Nanobody variants against an XRE family antidote protein

The target is a bacterial plasmid maintenance system antidote protein of the XRE family.

Target sequence: MFMRAVHPGQVLKDELGELGITPTEFSRQIEVPPNRVSQIIAGKRSITGDTALRFGHWFGTDPQFWLNLQAQFDLAQADKETGDTIRHLPTRASLPPQPEQPRIV

Starting nanobody, numbered sequentially like the target: EVQLVESGGGLVQAGGSLRLSCAASGFTFSLQLLGWYRQAPGKQRVVVASIILTKVTDYPDSVKGRFTISRDNAKNTVYLQMNSLKPEDTAVYYCAKAPTGNWNELHWGQGTQVTVSS

Computed backbone of the complex, before any changes:
Amino acid sequence: MFMRAVHPGQVLKDELGELGITPTEFSRQIEVPPNRVSQIIAGKRSITGDTALRFGHWFGTDPQFWLNLQAQFDLAQADKETGDTIRHLPTRASLPPQPEQPRIV
Amino acid sequence: EVQLVESGGGLVQAGGSLRLSCAASGFTFSLQLLGWYRQAPGKQRVVVASIILTKVTDYPDSVKGRFTISRDNAKNTVYLQMNSLKPEDTAVYYCAKAPTGNWNELHWGQGTQVTVSS
Repeated sequence: MFMRAVHPGQVLKDELGELGITPTEFSRQIEVPPNRVSQIIAGKRSITGDTALRFGHWFGTDPQFWLNLQAQFDLAQADKETGDTIRHLPTRASLPPQPEQPRIV
Repeated sequence: EVQLVESGGGLVQAGGSLRLSCAASGFTFSLQLLGWYRQAPGKQRVVVASIILTKVTDYPDSVKGRFTISRDNAKNTVYLQMNSLKPEDTAVYYCAKAPTGNWNELHWGQGTQVTVSS
């Protein structure tokens, strides 16, 4: 695939540093508590929909961009922590075949 | 629709340098997630540089310290500076973007050939 998983907080930290704006001033401009931004930068807090909308508006990026970075990081972290255990679990493919049935959608 | 056009490839002696350019058109937003890939004959296409927004970069060990990705948002252009080139760097080089950060939604350029002679 494209790249290593990067916590969105690292992206935010580096971009704010490039622009010369403090996390506190950024928090004021997007109207969130400063500890939300500091926790995201520290990698202790995930990006949610509200935060992704605020970041997307301020940076001029698609809000989905921020959520996708978070999702990729979460999957990479979970794989590191429990991936081996999960790979030993059964899959849906172990179910017996079912007769064909009509479906209502 | 976004088009990506690579340029700057060519023939260079080992130890030499090249600068690749990738111009984007049809895109009205700043480029969000960009990369350079290369494909040697008979090999899979592999990433050699990536940049998220303006600053977060990553490189595989095989090119780290020799290759530098950068961007000029005003020109919708991304660059790959390649120094200390080796014959092993011979490949077709492609730029790619993922505007939503979704690794499965890469848009590719046409590629530019880089040939490094010994």

All structures and binding outcomes described here are computed predictions, not measurements.

The first variant combines L53E and T54R in the binder's CDR2. Leu53 rests against target Val11, Glu15, Phe65 and Trp66, while Thr54 hydrogen-bonds to Glu15. The binder carrying both is predicted to underperform the start, which remains the working design. No reliable pose emerges, but placing glutamate among hydrophobic residues and beside another acid is a plausible cost.

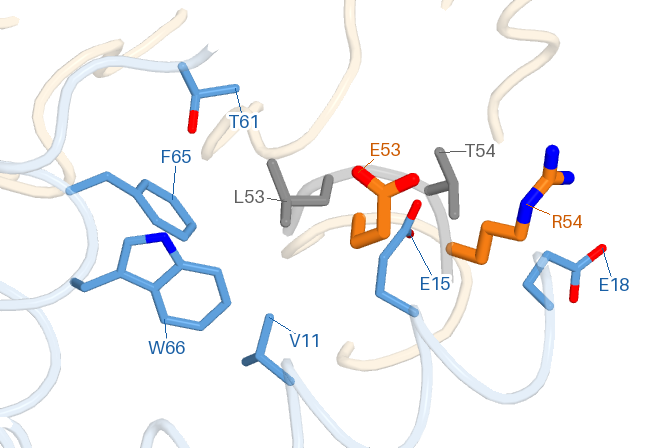
L53E and T54R near target Val11, Glu15 and Phe65, with old side chains gray, new ones orange and target residues blue. These views use one predicted model apiece and draw its polar contacts as dashes; the text counts only contacts that most of the models share.

T54P alone replaces the binder threonine that hydrogen-bonds to target Glu15 through both backbone and side chain. If it is built in, the target is expected to find the binder a tighter partner. Pro54 lies against target Asp14, Glu15 and Glu18, and binder Leu31 gains contact with target Glu15, Phe59 and Thr61. Proline may hold the loop in a shape that suits this helix. T54P joins the working design.

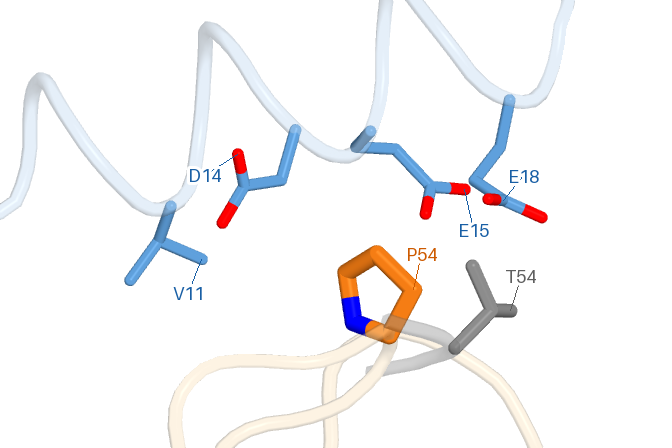
T54P beside target Asp14, Glu15 and Glu18.

K55N, V56Y and D58E alter CDR2 residues that touch target Asp14, Val6 and Arg4, respectively. When it comes to this trio, predicted binding gets worse. Tyr56 adds hydrogen bonds to target Gln10 and Asp14, and Glu58 keeps a salt bridge to Arg4, but binder Pro54 loses its helix contacts. The bulky tyrosine may displace the loop.

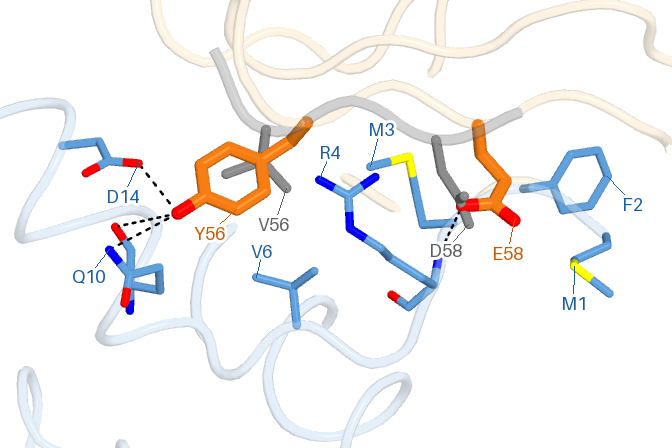
V56Y and D58E with target Arg4, Val6, Gln10 and Asp14.

P54S removes the binder proline lying against target Asp14, Glu15 and Glu18. Owing to this replacement, the modelled complex weakens greatly. Ser54 hydrogen-bonds to Glu15 as threonine did, but binder Leu31 loses target Glu15, Phe65 and Trp66. Those hydrogen bonds apparently cannot make up for a looser loop and poorer hydrophobic packing.

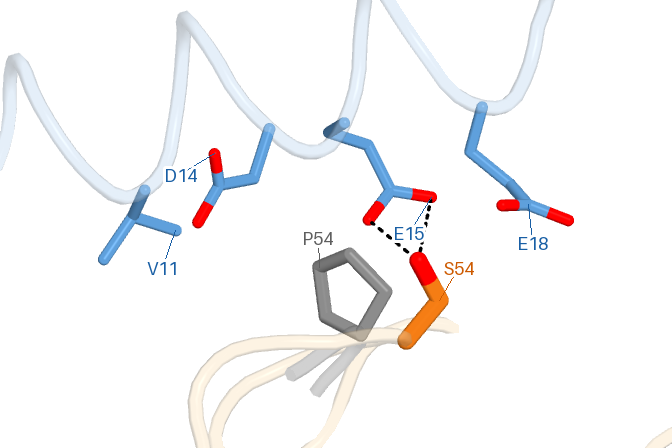
P54S beside target Asp14, Glu15 and Glu18.

L31Y, I52M and T100R span all three CDRs. Leu31 sits among target Glu15, Phe59, Thr61, Phe65 and Trp66, Ile52 touches Phe2, Val11 and Leu69, and the Thr100 backbone bonds to Asn68. With these introduced, predicted affinity falls sharply. Tyr31 hydrogen-bonds to target Glu15 but gives up Phe65 and Trp66, Met52 trades Phe2 for Phe65, and Arg100 adds Asp62 and Gln64. Tyrosine may fit the leucine's site poorly, though its effect is not isolated.

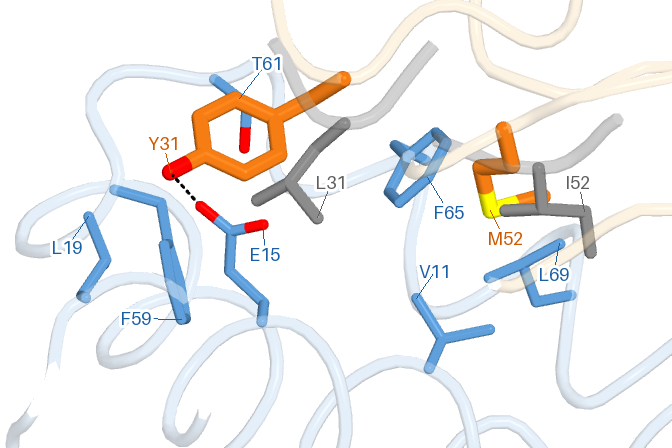
L31Y and I52M among target Val11, Glu15, Phe59 and Phe65.

L53F enlarges a CDR2 residue that only grazes target Val11 in the working design. For this variant, computed binding strength shrinks. Phe53 also just brushes Val11, so the contacts do not explain the loss.

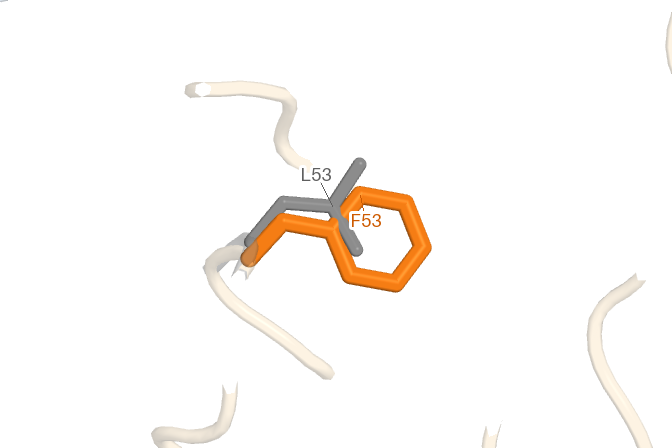
L53F, with no target residue close enough to be drawn.

D58N neutralizes binder Asp58, which forms a salt bridge with target Arg4 and hydrogen-bonds to its backbone. The binder carrying it is predicted to underperform the working design. Asn58 touches target Phe2 and Met3 instead, and binder Ile52 and Pro54 lose helix contacts. The link to Arg4 probably helps position all of CDR2.

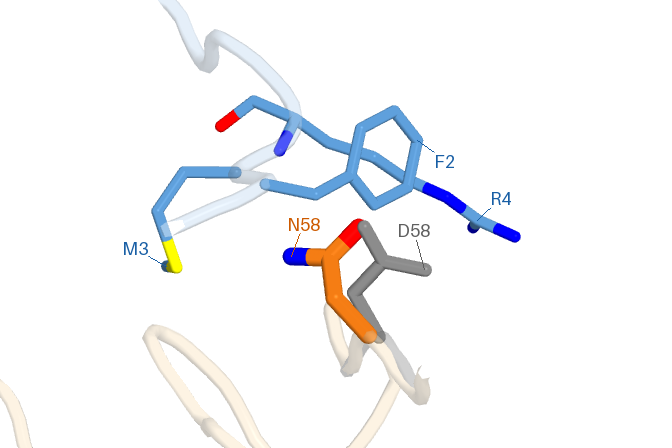
D58N near target Phe2, Met3 and Arg4, with the old binder laid onto the new pose.

L31T, L33P and L53S replace three binder leucines. Leu31 occupies the target's aromatic patch of Phe59, Phe65 and Trp66, while the others skim Phe65 and Val11. If all three are built in, the expected result is a much looser partner. The model finds no dependable pose; lost hydrophobic surface or a proline-distorted CDR1 could be responsible.

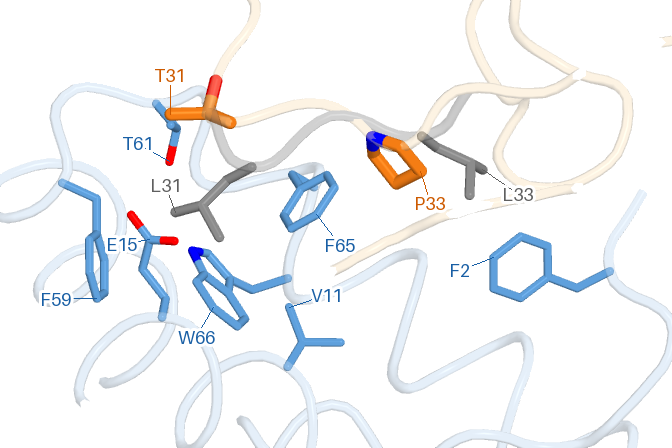
L31T and L33P laid onto the earlier design's pose, near target Phe59, Phe65 and Trp66.

V56Q and D58Q change the binder residues touching target Val6 and Arg4. As for this pair, predicted binding stays about where it was, and the working design is unchanged. Gln56 keeps Val6, reaches target Gln10 and hydrogen-bonds to Asp14. Gln58 loses the salt bridge but retains the bond to the Arg4 backbone, so gains and losses may cancel.

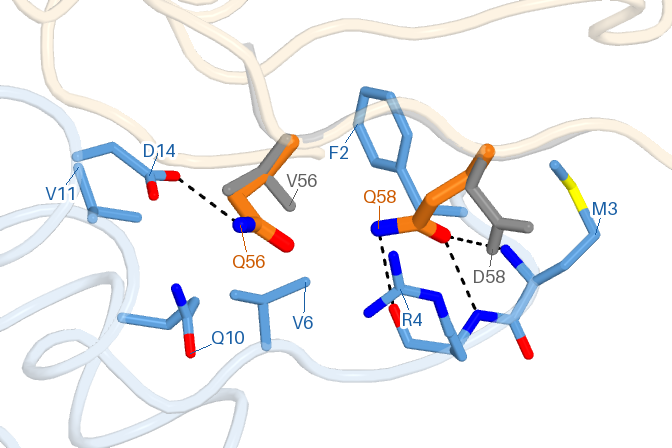
V56Q and D58Q with target Arg4, Val6, Gln10 and Asp14.

L31P, I51V and P54N come together. Binder Leu31 covers the aromatic patch, Ile51 has no consistent target contact, and Pro54 meets the acidic helix. Owing to these replacements, the modelled complex weakens severely. No trustworthy pose results, but removing both Leu31 and Pro54 is the likely cause.

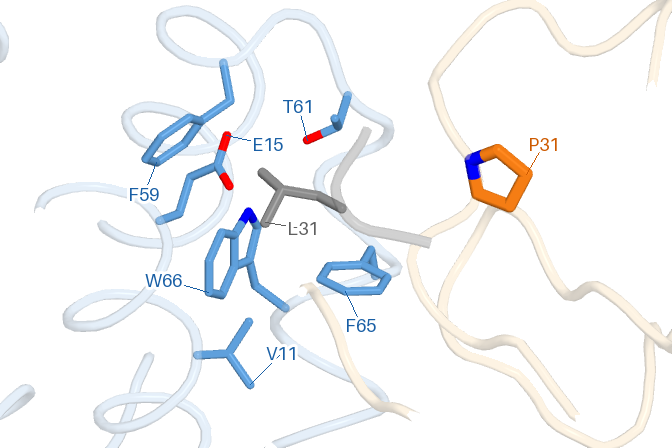
L31P laid onto the earlier design's pose, near target Phe59, Phe65 and Trp66.

P54K puts a positive charge where the binder's proline touches target Asp14, Glu15 and Glu18. With it introduced, predicted affinity falls steeply. Lys54 forms a salt bridge with Glu18, but binder Arg71 loses its own bridge to that residue. Loop shape seems to matter more here than complementary charge.

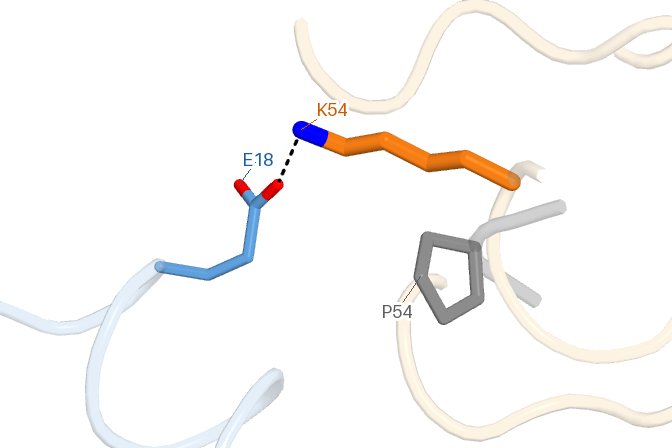
P54K and target Glu18, with the old binder laid onto the new pose.

S50V, K55R and G101N alter CDR2 and CDR3. Ser50 touches target Phe2, Lys55 touches Asp14, and Gly101 skims Phe65, Asn68 and Gln72. For this variant, computed binding strength declines. Val50 adds target Met1, Arg55 hardly reaches Asp14, and Asn101 grazes only Asn68. Binder Pro54 and Val56 lose contacts, suggesting a shift of CDR2 that cannot be assigned to one replacement.

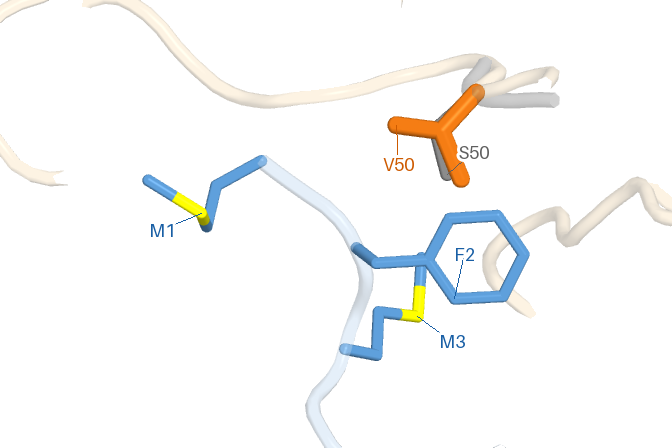
S50V beside target Met1, Phe2 and Met3.

D58E, now alone, lengthens the binder acid paired with target Arg4. The binder carrying it is predicted to fall short of the working design. Glu58 touches target Met3 and still bonds to the Arg4 backbone, but the salt bridge disappears, as does binder Thr57's backbone bond to Arg4. The extra length probably disturbs the local spacing.

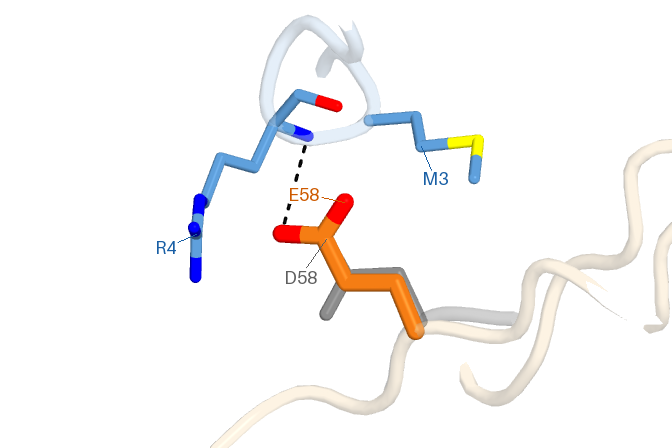
D58E beside target Met3 and Arg4.

K55R and T100S change the binder lysine touching target Asp14 and the threonine whose backbone bonds to target Asn68. If both are built in, the target is expected to gain a tighter partner. Arg55 now forms a salt bridge with Asp14, while Ser100 keeps the Asn68 bond and adds one to target Asp62. Either polar contact could help, and both replacements enter the working design.

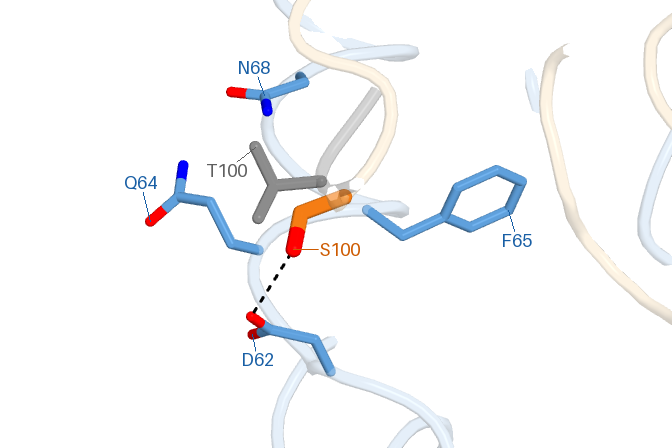
T100S among target Asp62, Gln64, Phe65 and Asn68.

R55K reverts the binder arginine paired with target Asp14, leaving Ser100 in place. When it comes to this reversal, predicted binding gets worse. Lys55 scarcely meets Asp14, and binder Pro54 loses target Glu15. This isolates a benefit of arginine, probably because its broad guanidinium group engages the acid more readily. Arg55 stays.

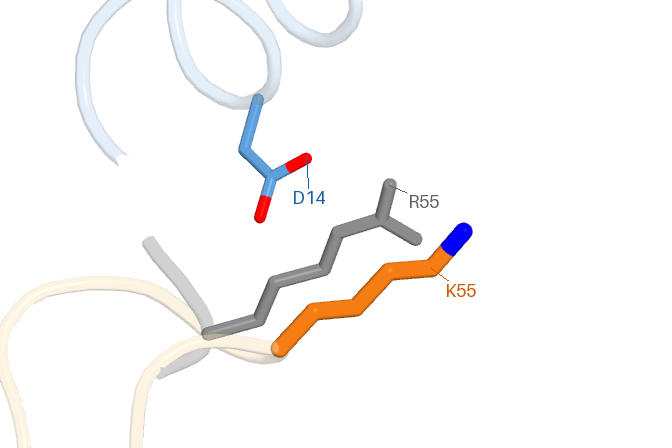
R55K beside target Asp14.

S30R, L53T and S100T change one residue in each CDR. Ser30 lightly touches target Glu15 and Thr61, Leu53 grazes Val11, and Ser100 bonds to Asp62 and Asn68. Owing to these replacements, the modelled complex strengthens, and all are kept. Arg30 forms a salt bridge with target Glu15, Thr53 hydrogen-bonds to Asp14, and Thr100 trades the Asp62 hydrogen bond for wider packing that includes Gln64 and Phe65. Better pairing with the acidic helix may outweigh binder Pro54's lost contacts with Asp14 and Glu15, though no single replacement can be credited.

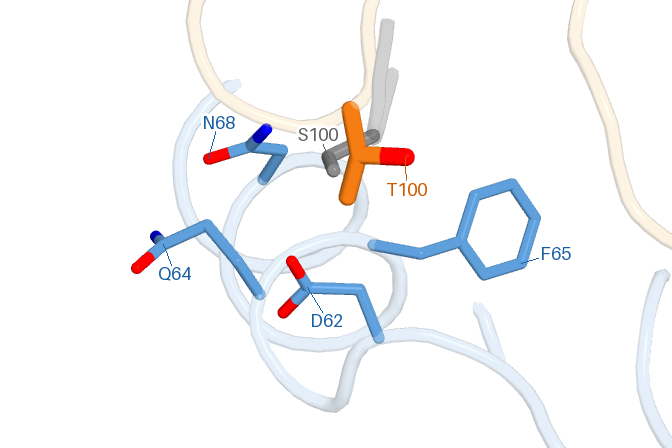
S100T among target Asp62, Gln64, Phe65 and Asn68.

This variant is the best overall and is predicted to bind far better than the start, from which it differs by S30R, L53T, T54P and K55R.

Final sequence: EVQLVESGGGLVQAGGSLRLSCAASGFTFRLQLLGWYRQAPGKQRVVVASIITPRVTDYPDSVKGRFTISRDNAKNTVYLQMNSLKPEDTAVYYCAKAPTGNWNELHWGQGTQVTVSS

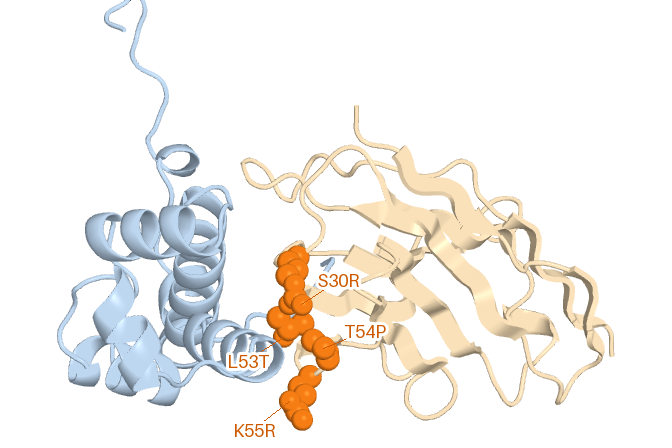
The final complex, with the target pale blue, the binder pale orange and side chains that differ from the start as orange spheres.

The predictions favor a binder that combines hydrophobic packing with well-placed polar partners. Binder Leu31 covers target Phe59, Phe65 and Trp66, binder Ile52 and Val56 meet target Met3 and Val11, and binder Trp103 lies on target Leu69 and Gln72. Target Phe2 is surrounded by binder residues including Leu33, Tyr37, Val47 and Leu106. Along the acidic helix, the favored binder residues are proline at 54 and arginine at 55, each supported by single replacements; Arg30, Thr53 and Thr100 are supported only as a group. Target Arg4 is well served by aspartate at binder position 58, although glutamine is tolerated alongside Gln56.

In the binder, the predictions argue against serine or lysine at 54, phenylalanine at 53, and asparagine or glutamate at 58. Every variant replacing Leu31 also fares much worse, though each carries other changes. A new hydrogen bond or salt bridge is best judged together with the contacts lost elsewhere.